Designing a nanobody against a HypC/HybG/HupF family chaperone

The target is a HypC/HybG/HupF family hydrogenase formation chaperone from Bacillota: MCVAVPGKVIEVNPADNTCIVEVFGVTRRINTIMVGEVELGEYLIAHTGFAIEKLDLEEAMIRLKLWEEILSYADPGQVS

The starting nanobody, numbered sequentially along its chain: EVQLVESGGGLVQAGGSLRLSCVASGIIIGNYQLAWYRQPPGNERDWVATIGKKNTVYADSVKGRFTVSRDNAKNTLYLQMNSLEPEDTATYYCWDVNNRIWGQGTLVTVSS

Here is the predicted structure of the unmutated complex.
Amino acid sequence: MCVAVPGKVIEVNPADNTCIVEVFGVTRRINTIMVGEVELGEYLIAHTGFAIEKLDLEEAMIRLKLWEEILSYADPGQVS
Amino acid sequence: EVQLVESGGGLVQAGGSLRLSCVASGIIIGNYQLAWYRQPPGNERDWVATIGKKNTVYADSVKGRFTVSRDNAKNTLYLQMNSLEPEDTATYYCWDVNNRIWGQGTLVTVSS
């Protein structure tokens, strides 16, 4: 399944144009060159390791709540 | 040379509180992104919280129970842990985002 999940920015590295995002306990390093500067607590959509969109908080929470429902139906670790 | 030294870990009963310290040397922490991570026994390091220049973000599992602060005069990062649960048992590490330096860790054990 190729549905983008919003990631919360938990570290920023502006010198490298990267950040770390957290998605349901899993952290990933994301290149931010396409979206510019990001801040702690922002939510991002990424594709192939690159941030492609910043989401406002309301939109991010709606998408995360939907994903939470999906994950509660499926076993943890079987989302794909 | 940059060093981070954690302390304050120990054994605590569930529901208790503990404050961890991370003393930095070789940097001045006032403008730095600093983070707490933890590694439960036999597992990978999990993110706990990050304090930046303007704000602090927390993992959902600790939000409302843990508070990060810093004391620039003592060059020290703190993690105040309240309402501890056995699942909080881990070695806690501080992380300097800019210099990519880990401390050596301090063990917290929460008994039921």

Every structure and effect described here comes from computational prediction, not from measurement.

Trial 1. We change the binder's tyrosine 32 to asparagine and asparagine 55 to aspartate. Tyr32, in CDR1, has no steady contact, while Asn55, in CDR2, hydrogen-bonds to the backbone of target Leu40. Our model suggests that the pair greatly hinders recognition of the target. The variant cannot be placed reliably. Aspartate cannot donate a hydrogen bond as asparagine can, which may matter here. The starting sequence remains the working design.

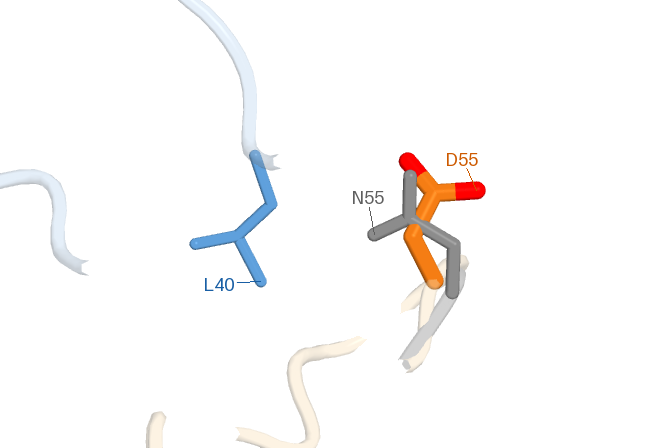
Asparagine 55 to aspartate near target Leu40, overlaid on the earlier pose, with the old side chain gray, the new one orange and target residues blue. Throughout, dashed lines are the polar contacts of just the one model drawn; some don't hold up in repeat predictions, and the text doesn't count them.

Trial 2. The replacements are tyrosine 58 to glutamate and arginine 100 to isoleucine. The backbone of Tyr58 hydrogen-bonds to target Lys8. Arg100, in CDR3, forms a salt bridge with target Asp16 but also lies near the like-charged target Arg29. This variant probably binds far less strongly and is dropped. No dependable pose emerges. Isoleucine cannot form the salt bridge, though either replacement could be responsible.

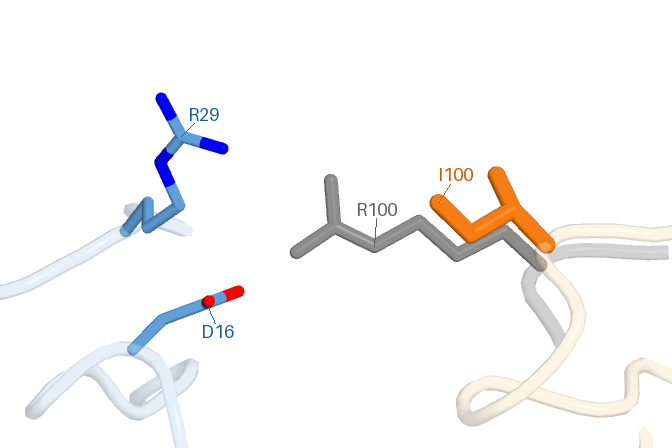
Arginine 100 to isoleucine near target Asp16 and Arg29, overlaid on the earlier pose.

Trial 3. Next come glycine 30 to serine, at a CDR1 position without steady contacts, and asparagine 55 to tyrosine, at the hydrogen bond to target Leu40. After these replacements, the predicted affinity is much lower, and we keep neither. The binder's position is uncertain, but a bulky ring may fit poorly where the short amide meets the target backbone.

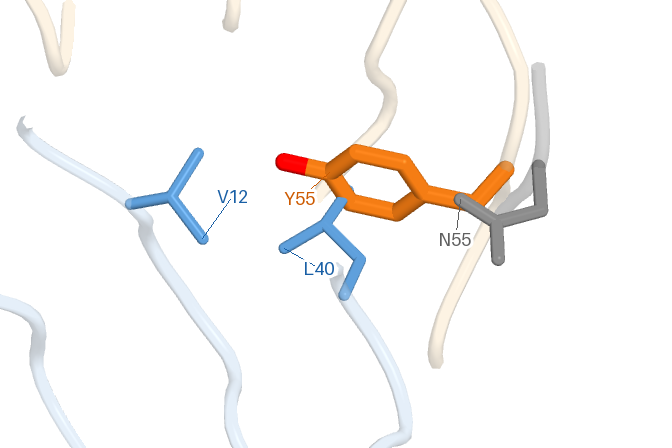
Asparagine 55 to tyrosine near target Val12 and Leu40, overlaid on the earlier pose.

Trial 4. We change glutamine 33 to leucine, valine 57 to tryptophan and tryptophan 95 to arginine. Gln33, in CDR1, rests against target Val12 and hydrogen-bonds to its backbone. Val57 leans on target Leu40, and Trp95 hydrogen-bonds to target Glu11. With all three in place, the model has the binder binding far worse, with no settled arrangement. Leucine has no polar group to replace the amide, which is one possible cause among several. The working design stays.

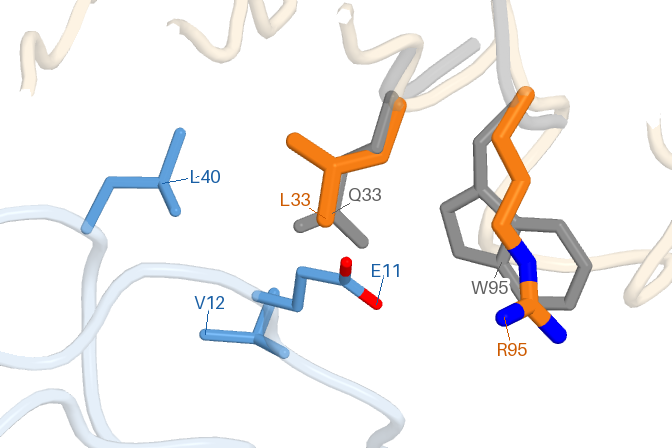
Glutamine 33 to leucine and tryptophan 95 to arginine near target Glu11, Val12 and Leu40, overlaid on the earlier pose.

Trial 5. The replacements are isoleucine 51 to leucine and valine 97 to tryptophan. Ile51 only grazes target Leu40, and Val97, in CDR3, lies against target Glu11. For this pair, predicted binding is lower, so it is set aside. Leu51 makes the same faint contact, while Trp97 spreads over target Glu11, Val12, Asn13, Thr18, Cys19 and Ile20. Binder Gln33 also reaches target Glu11, and binder Lys54 gains a salt bridge with target Glu39. These gains do not explain the decline: more contact need not mean a better design.

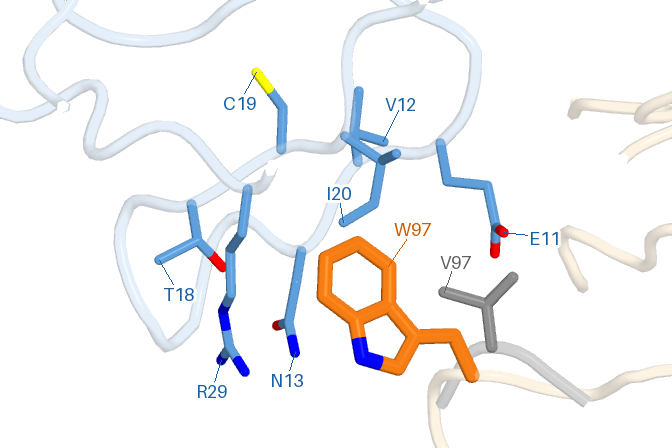
Valine 97 to tryptophan among target Glu11, Val12, Asn13, Thr18, Cys19, Ile20 and Arg29.

Trial 6. We change alanine 35 to leucine, asparagine 55 to aspartate and tryptophan 95 to tyrosine. Ala35 has no steady partner, while the other two hydrogen-bond to target Leu40 and Glu11, respectively. Our model suggests that this set hinders recognition, and it is dropped. Leu35 brushes target Ile10 and Glu11, Tyr95 only skims that glutamate, and Asp55 sits near the negative target Glu39. The lost hydrogen bonds and the charge repulsion are likely contributors.

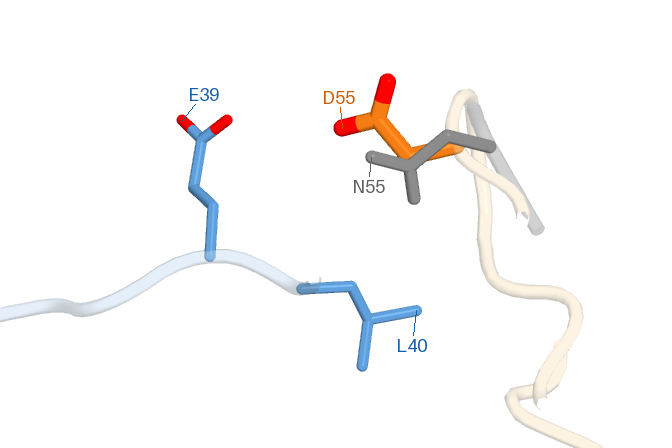
Asparagine 55 to aspartate beside target Glu39 and Leu40.

Trial 7. Here we change glutamine 33 to phenylalanine, threonine 50 to asparagine and valine 97 to asparagine. Gln33 contacts target Val12, and Val97 contacts target Glu11. Thr50, in CDR2, hydrogen-bonds to the backbone of target Ile10 and nestles against Ile10 and Leu40. The variant probably binds far less strongly and is discarded. It has no reliable pose, perhaps because two hydrogen bonds to the same target strand are disturbed together.

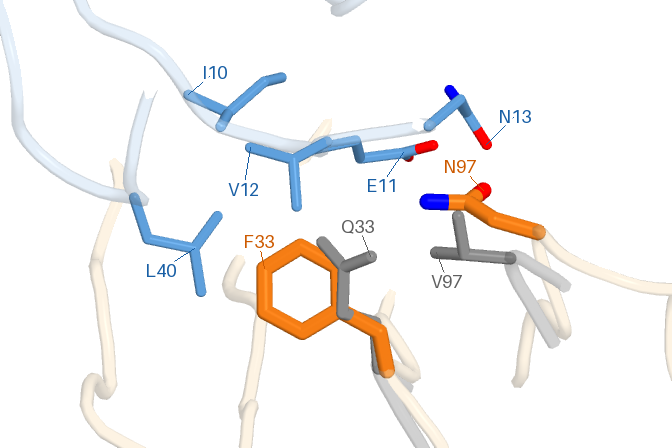
Glutamine 33 to phenylalanine and valine 97 to asparagine near target Ile10, Glu11, Val12, Asn13 and Leu40, overlaid on the earlier pose.

Trial 8. The replacements are asparagine 55 to threonine, at the hydrogen bond to target Leu40, and valine 97 to serine, against target Glu11. After these, the predicted affinity is higher, and the variant becomes the working design. Thr55 now packs against Leu40, Ser97 keeps the Glu11 contact, and binder Gln33 touches Glu11 too. Threonine's methyl group may suit the leucine, and a small hydroxyl may suit the glutamate, but we cannot divide the credit. The original hydrogen bond at 55 appears dispensable.

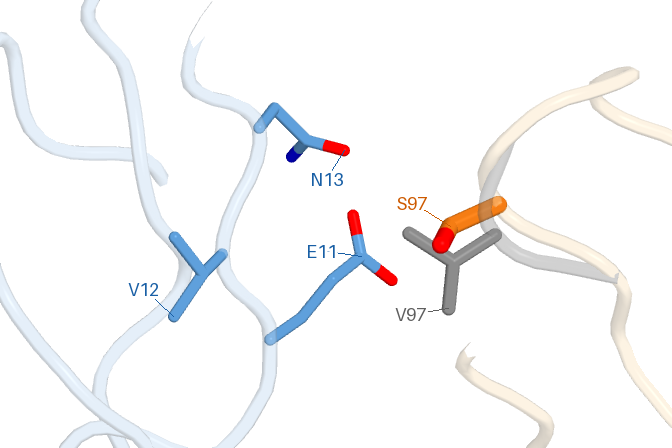
Valine 97 to serine beside target Glu11, Val12 and Asn13.

Trial 9. We change isoleucine 29 to leucine, glutamine 33 to methionine and valine 57 to methionine. Ile29 has no steady contact, Gln33 touches target Glu11 and hydrogen-bonds to target Val12, and Val57 meets target Leu40. With these in place, the binder is expected to bind far worse, so none is kept. No clear pose is found. Methionine resembles glutamine in length but lacks its amide, a possible reason for the decline.

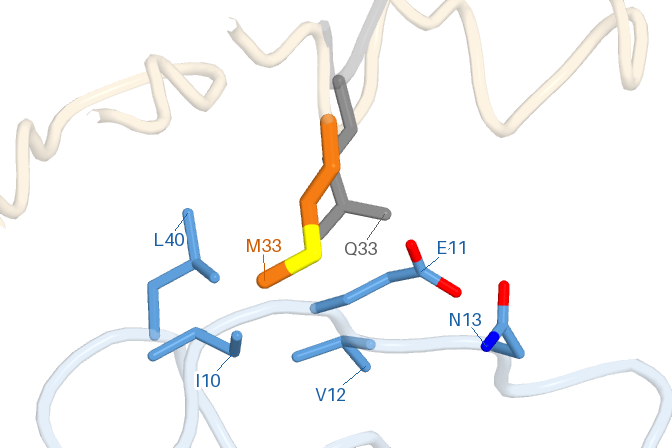
Glutamine 33 to methionine near target Ile10, Glu11, Val12, Asn13 and Leu40, overlaid on the earlier pose.

Trial 10. Next are glycine 52 to phenylalanine, threonine 55 to serine and serine 97 to aspartate. Gly52, in CDR2, grazes target Leu40, Thr55 packs against it, and Ser97 meets target Glu11. For this set, computed binding is much lower, and the working design stands. The pose is unresolved, but Asp97 would put a negative charge beside the glutamate, and Phe52 might crowd the leucine.

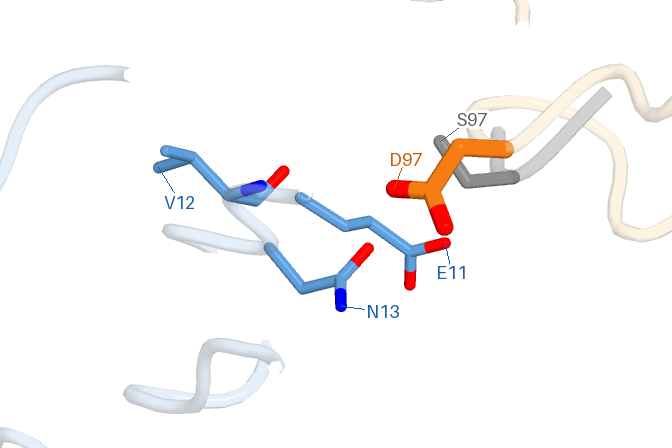
Serine 97 to aspartate near target Glu11, Val12 and Asn13, overlaid on the earlier pose.

Trial 11. We change glycine 30 to serine, where there is no steady contact, and serine 97 to valine, against target Glu11. Our model suggests that the pair hinders recognition, so it is dropped. Ser30 has no steady partner either, Val97 retains the Glu11 contact, and binder Tyr37 gains a hydrogen bond to Glu11. The contacts do not account for the result. It hints that serine suits position 97 better than valine, although the change at 30 prevents a clean comparison.

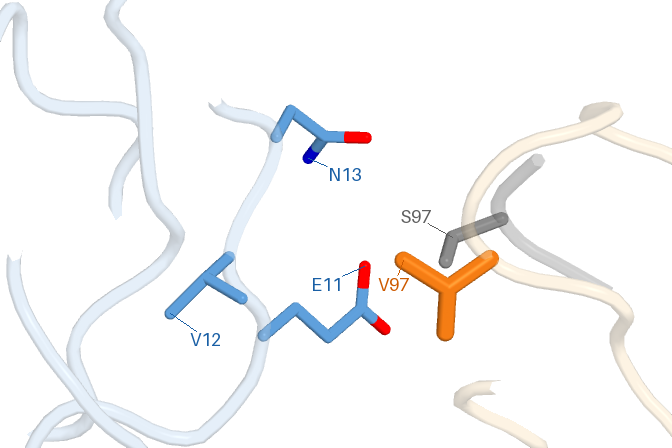
Serine 97 to valine beside target Glu11, Val12 and Asn13.

Trial 12. The replacements are glycine 52 to glutamate, valine 57 to isoleucine and serine 97 to glutamine. The first two positions border target Leu40, Gly52 only faintly, and the third touches target Glu11. The variant probably binds far less strongly and is not kept. It cannot be positioned with confidence. All three side chains grow, so crowding is a possible cause.

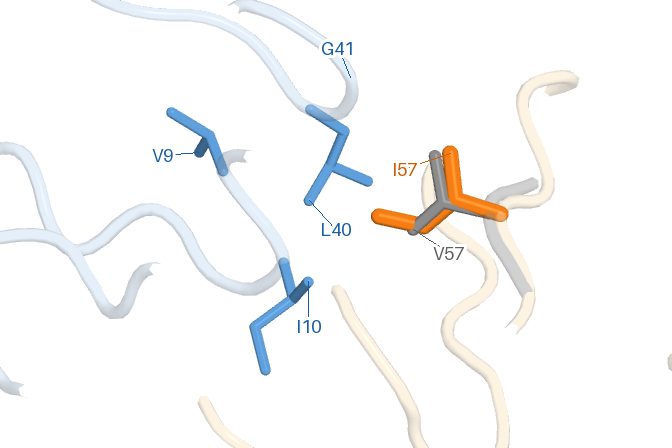
Valine 57 to isoleucine near target Val9, Ile10, Leu40 and Gly41, overlaid on the earlier pose.

Trial 13. We change tyrosine 58 to valine, at the backbone hydrogen bond to target Lys8, and serine 97 to phenylalanine, against target Glu11. After these replacements, the predicted affinity is much lower, and both are dropped. No trustworthy contacts emerge. Like trial 5, this may indicate that a large ring is unsuited to position 97, though both trials contain a second change.

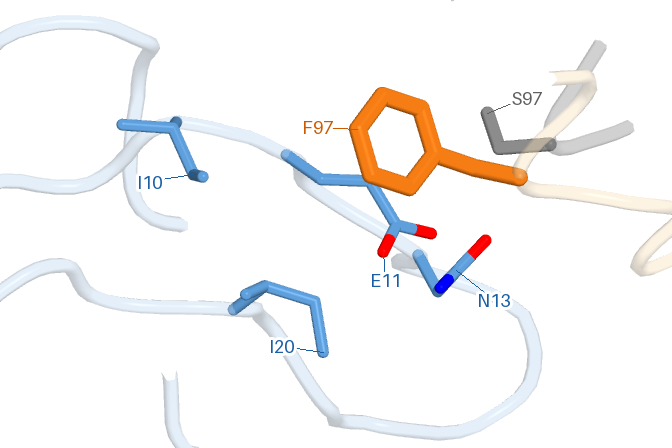
Serine 97 to phenylalanine with target Ile10, Glu11, Asn13 and Ile20.

Trial 14. Now we change glutamine 33 to histidine and serine 97 to threonine. Both old residues touch target Glu11, and Gln33 also contacts target Val12 and hydrogen-bonds to its backbone. With this pair in place, the model has the binder binding far worse, and the working design stays. Thr97 preserves the Glu11 contact, but His33 keeps only a glancing contact with Val12. Losing the glutamine's hydrogen bond and packing is the likelier cause, though it is not tested alone.

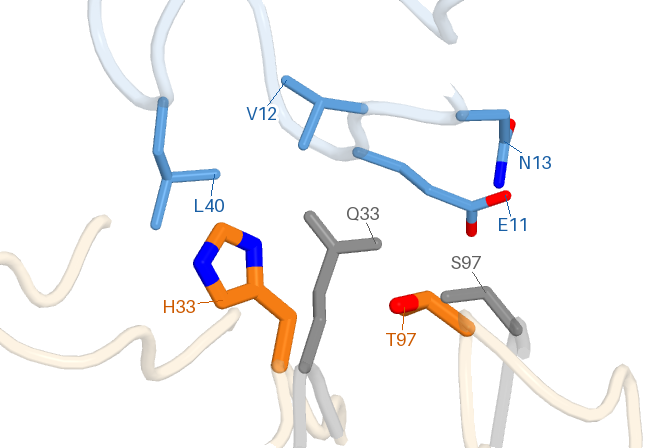
Glutamine 33 to histidine and serine 97 to threonine near target Glu11, Val12, Asn13 and Leu40.

Trial 15. The replacements are threonine 50 to arginine and tyrosine 58 to arginine. Thr50 hydrogen-bonds to target Ile10 and packs against Ile10 and Leu40, while Tyr58 bonds through its backbone to target Lys8. For this pair, predicted binding is much lower, and we keep neither. The pose is undetermined, but a long charged chain at 50 probably fits poorly against two hydrophobic residues.

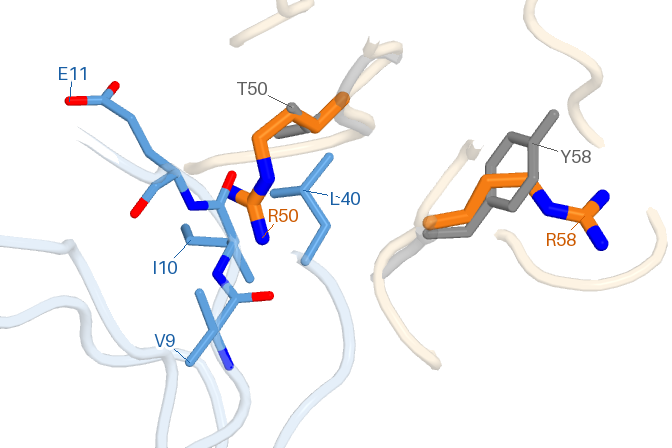
Threonine 50 to arginine and tyrosine 58 to arginine near target Val9, Ile10, Glu11 and Leu40, overlaid on the earlier pose.

Trial 16. We change glutamine 33 to lysine, serine 97 to aspartate and arginine 100 to histidine. Gln33 engages target Glu11 and Val12, and Ser97 touches Glu11. In the working design, Arg100 lies near target Arg29 without a steady salt bridge. Our model suggests that the set greatly hinders recognition, and it is discarded. No convincing pose appears. Losing the amide at 33 and placing an acid beside Glu11 are both possible causes.

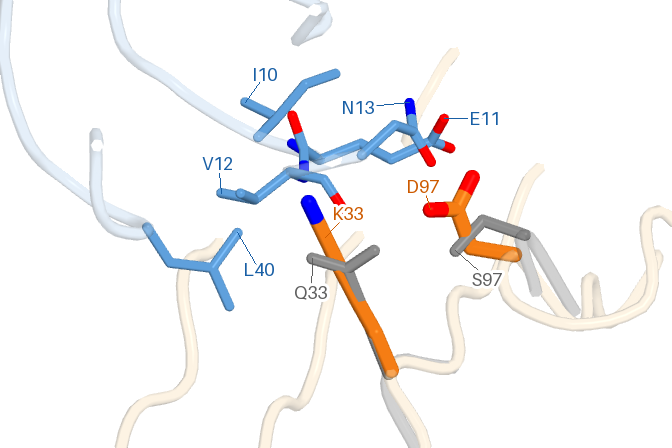
Glutamine 33 to lysine and serine 97 to aspartate near target Ile10, Glu11, Val12, Asn13 and Leu40, overlaid on the earlier pose.

Trial 17. Next come glycine 52 to arginine, tyrosine 58 to asparagine and serine 97 to valine. The old residues graze target Leu40, hydrogen-bond to target Lys8 and touch target Glu11, respectively. The variant probably binds far less strongly and is dropped. Asn58 and Val97 preserve the earlier contacts, and binder Asp60 gains a salt bridge with Lys8. Arg52 now lies against target Val12 and Leu40, while binder Thr55 loses Leu40, suggesting that the arginine displaces a useful contact.

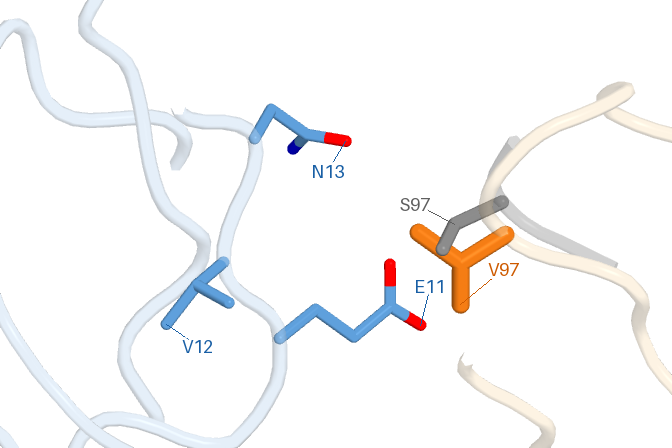
Serine 97 to valine with target Glu11, Val12 and Asn13.

Trial 18. We change glycine 30 to serine, tyrosine 32 to asparagine and arginine 100 to lysine. The first two have no steady contacts, and Arg100 sits near the positive target Arg29. After these replacements, the predicted affinity is higher, and all three enter the working design. Ser30 and Asn32 still have no steady partner, while Lys100 hydrogen-bonds to target Asn13 and no longer sits close to Arg29. Trading repulsion for a hydrogen bond may explain the gain, but indirect effects from CDR1 cannot be excluded.

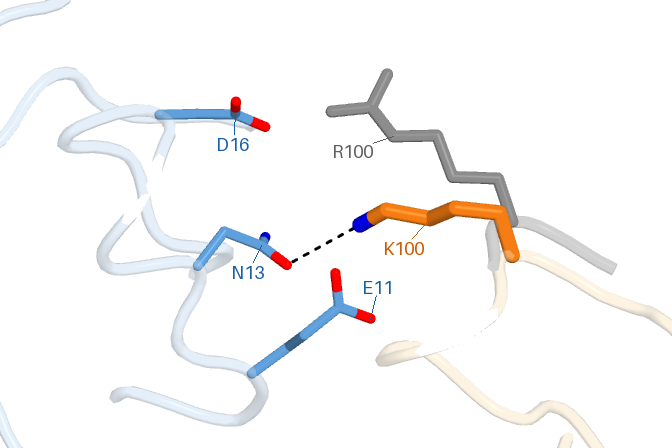
Arginine 100 to lysine near target Glu11, Asn13 and Asp16.

Trial 19. The replacements are serine 97 to lysine, against target Glu11, and lysine 100 to threonine, at the hydrogen bond to target Asn13. With these in place, the binder is expected to bind worse, so neither is kept. Lys97 touches Glu11 and Asn13 and takes over the hydrogen bond, leaving Thr100 without a steady partner. Binder Asp60 gains a salt bridge with target Lys8, but binder Gln33 loses Glu11 and binder Trp47 loses Lys8. The lost packing may outweigh the gains.

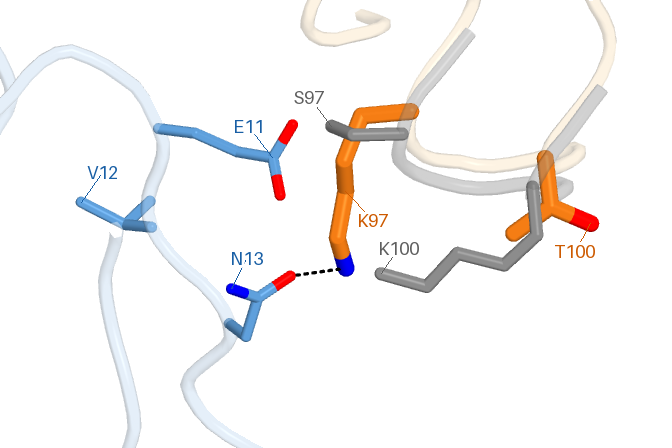
Serine 97 to lysine and lysine 100 to threonine near target Glu11, Val12 and Asn13.

The best design overall comes from trial 18 and carries Ser30, Asn32, Thr55, Ser97 and Lys100. It is predicted to bind far better than the start, and its modelled interface is moderately confident.

Its sequence is: EVQLVESGGGLVQAGGSLRLSCVASGIIISNNQLAWYRQPPGNERDWVATIGKKTTVYADSVKGRFTVSRDNAKNTLYLQMNSLEPEDTATYYCWDSNNKIWGQGTLVTVSS

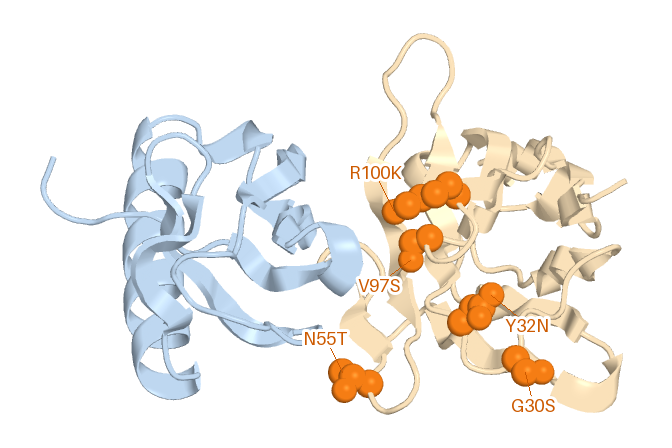
The final complex, with the target pale blue, the binder pale orange and the side chains that differ from the start as orange spheres.

What does this target want from a binder? The predictions favor one that follows the target strand from Lys8 to Asn13 and covers the nearby Leu40. On the binder, Gln33 and Thr50 hydrogen-bond to the backbone of target Val12 and Ile10, and the backbone of Tyr58 bonds to target Lys8. Every variant that replaces one of these three fares far worse, though always with other changes present. Framework Trp47 supplies a broad ring against target Lys8, Ile10 and Glu22.

Around target Leu40, the predictions favor compact binder side chains: threonine at 50 and 55, with glycine left at 52. Around target Glu11, they favor the hydrogen bond from Trp95 and a small, uncharged serine at 97. Lysine at 100 provides a donor for target Asn13.

They disfavor variants with bulky residues at binder positions 52 or 97, or with aspartate at 55 or 97, near target Glu39 and Glu11. Two like-charge pairings remain in the final design, binder Asp60 near target Glu68 and binder Lys63 near target Lys8, and relieving them is untested. Because every trial combines replacements, these preferences are inferences about individual positions.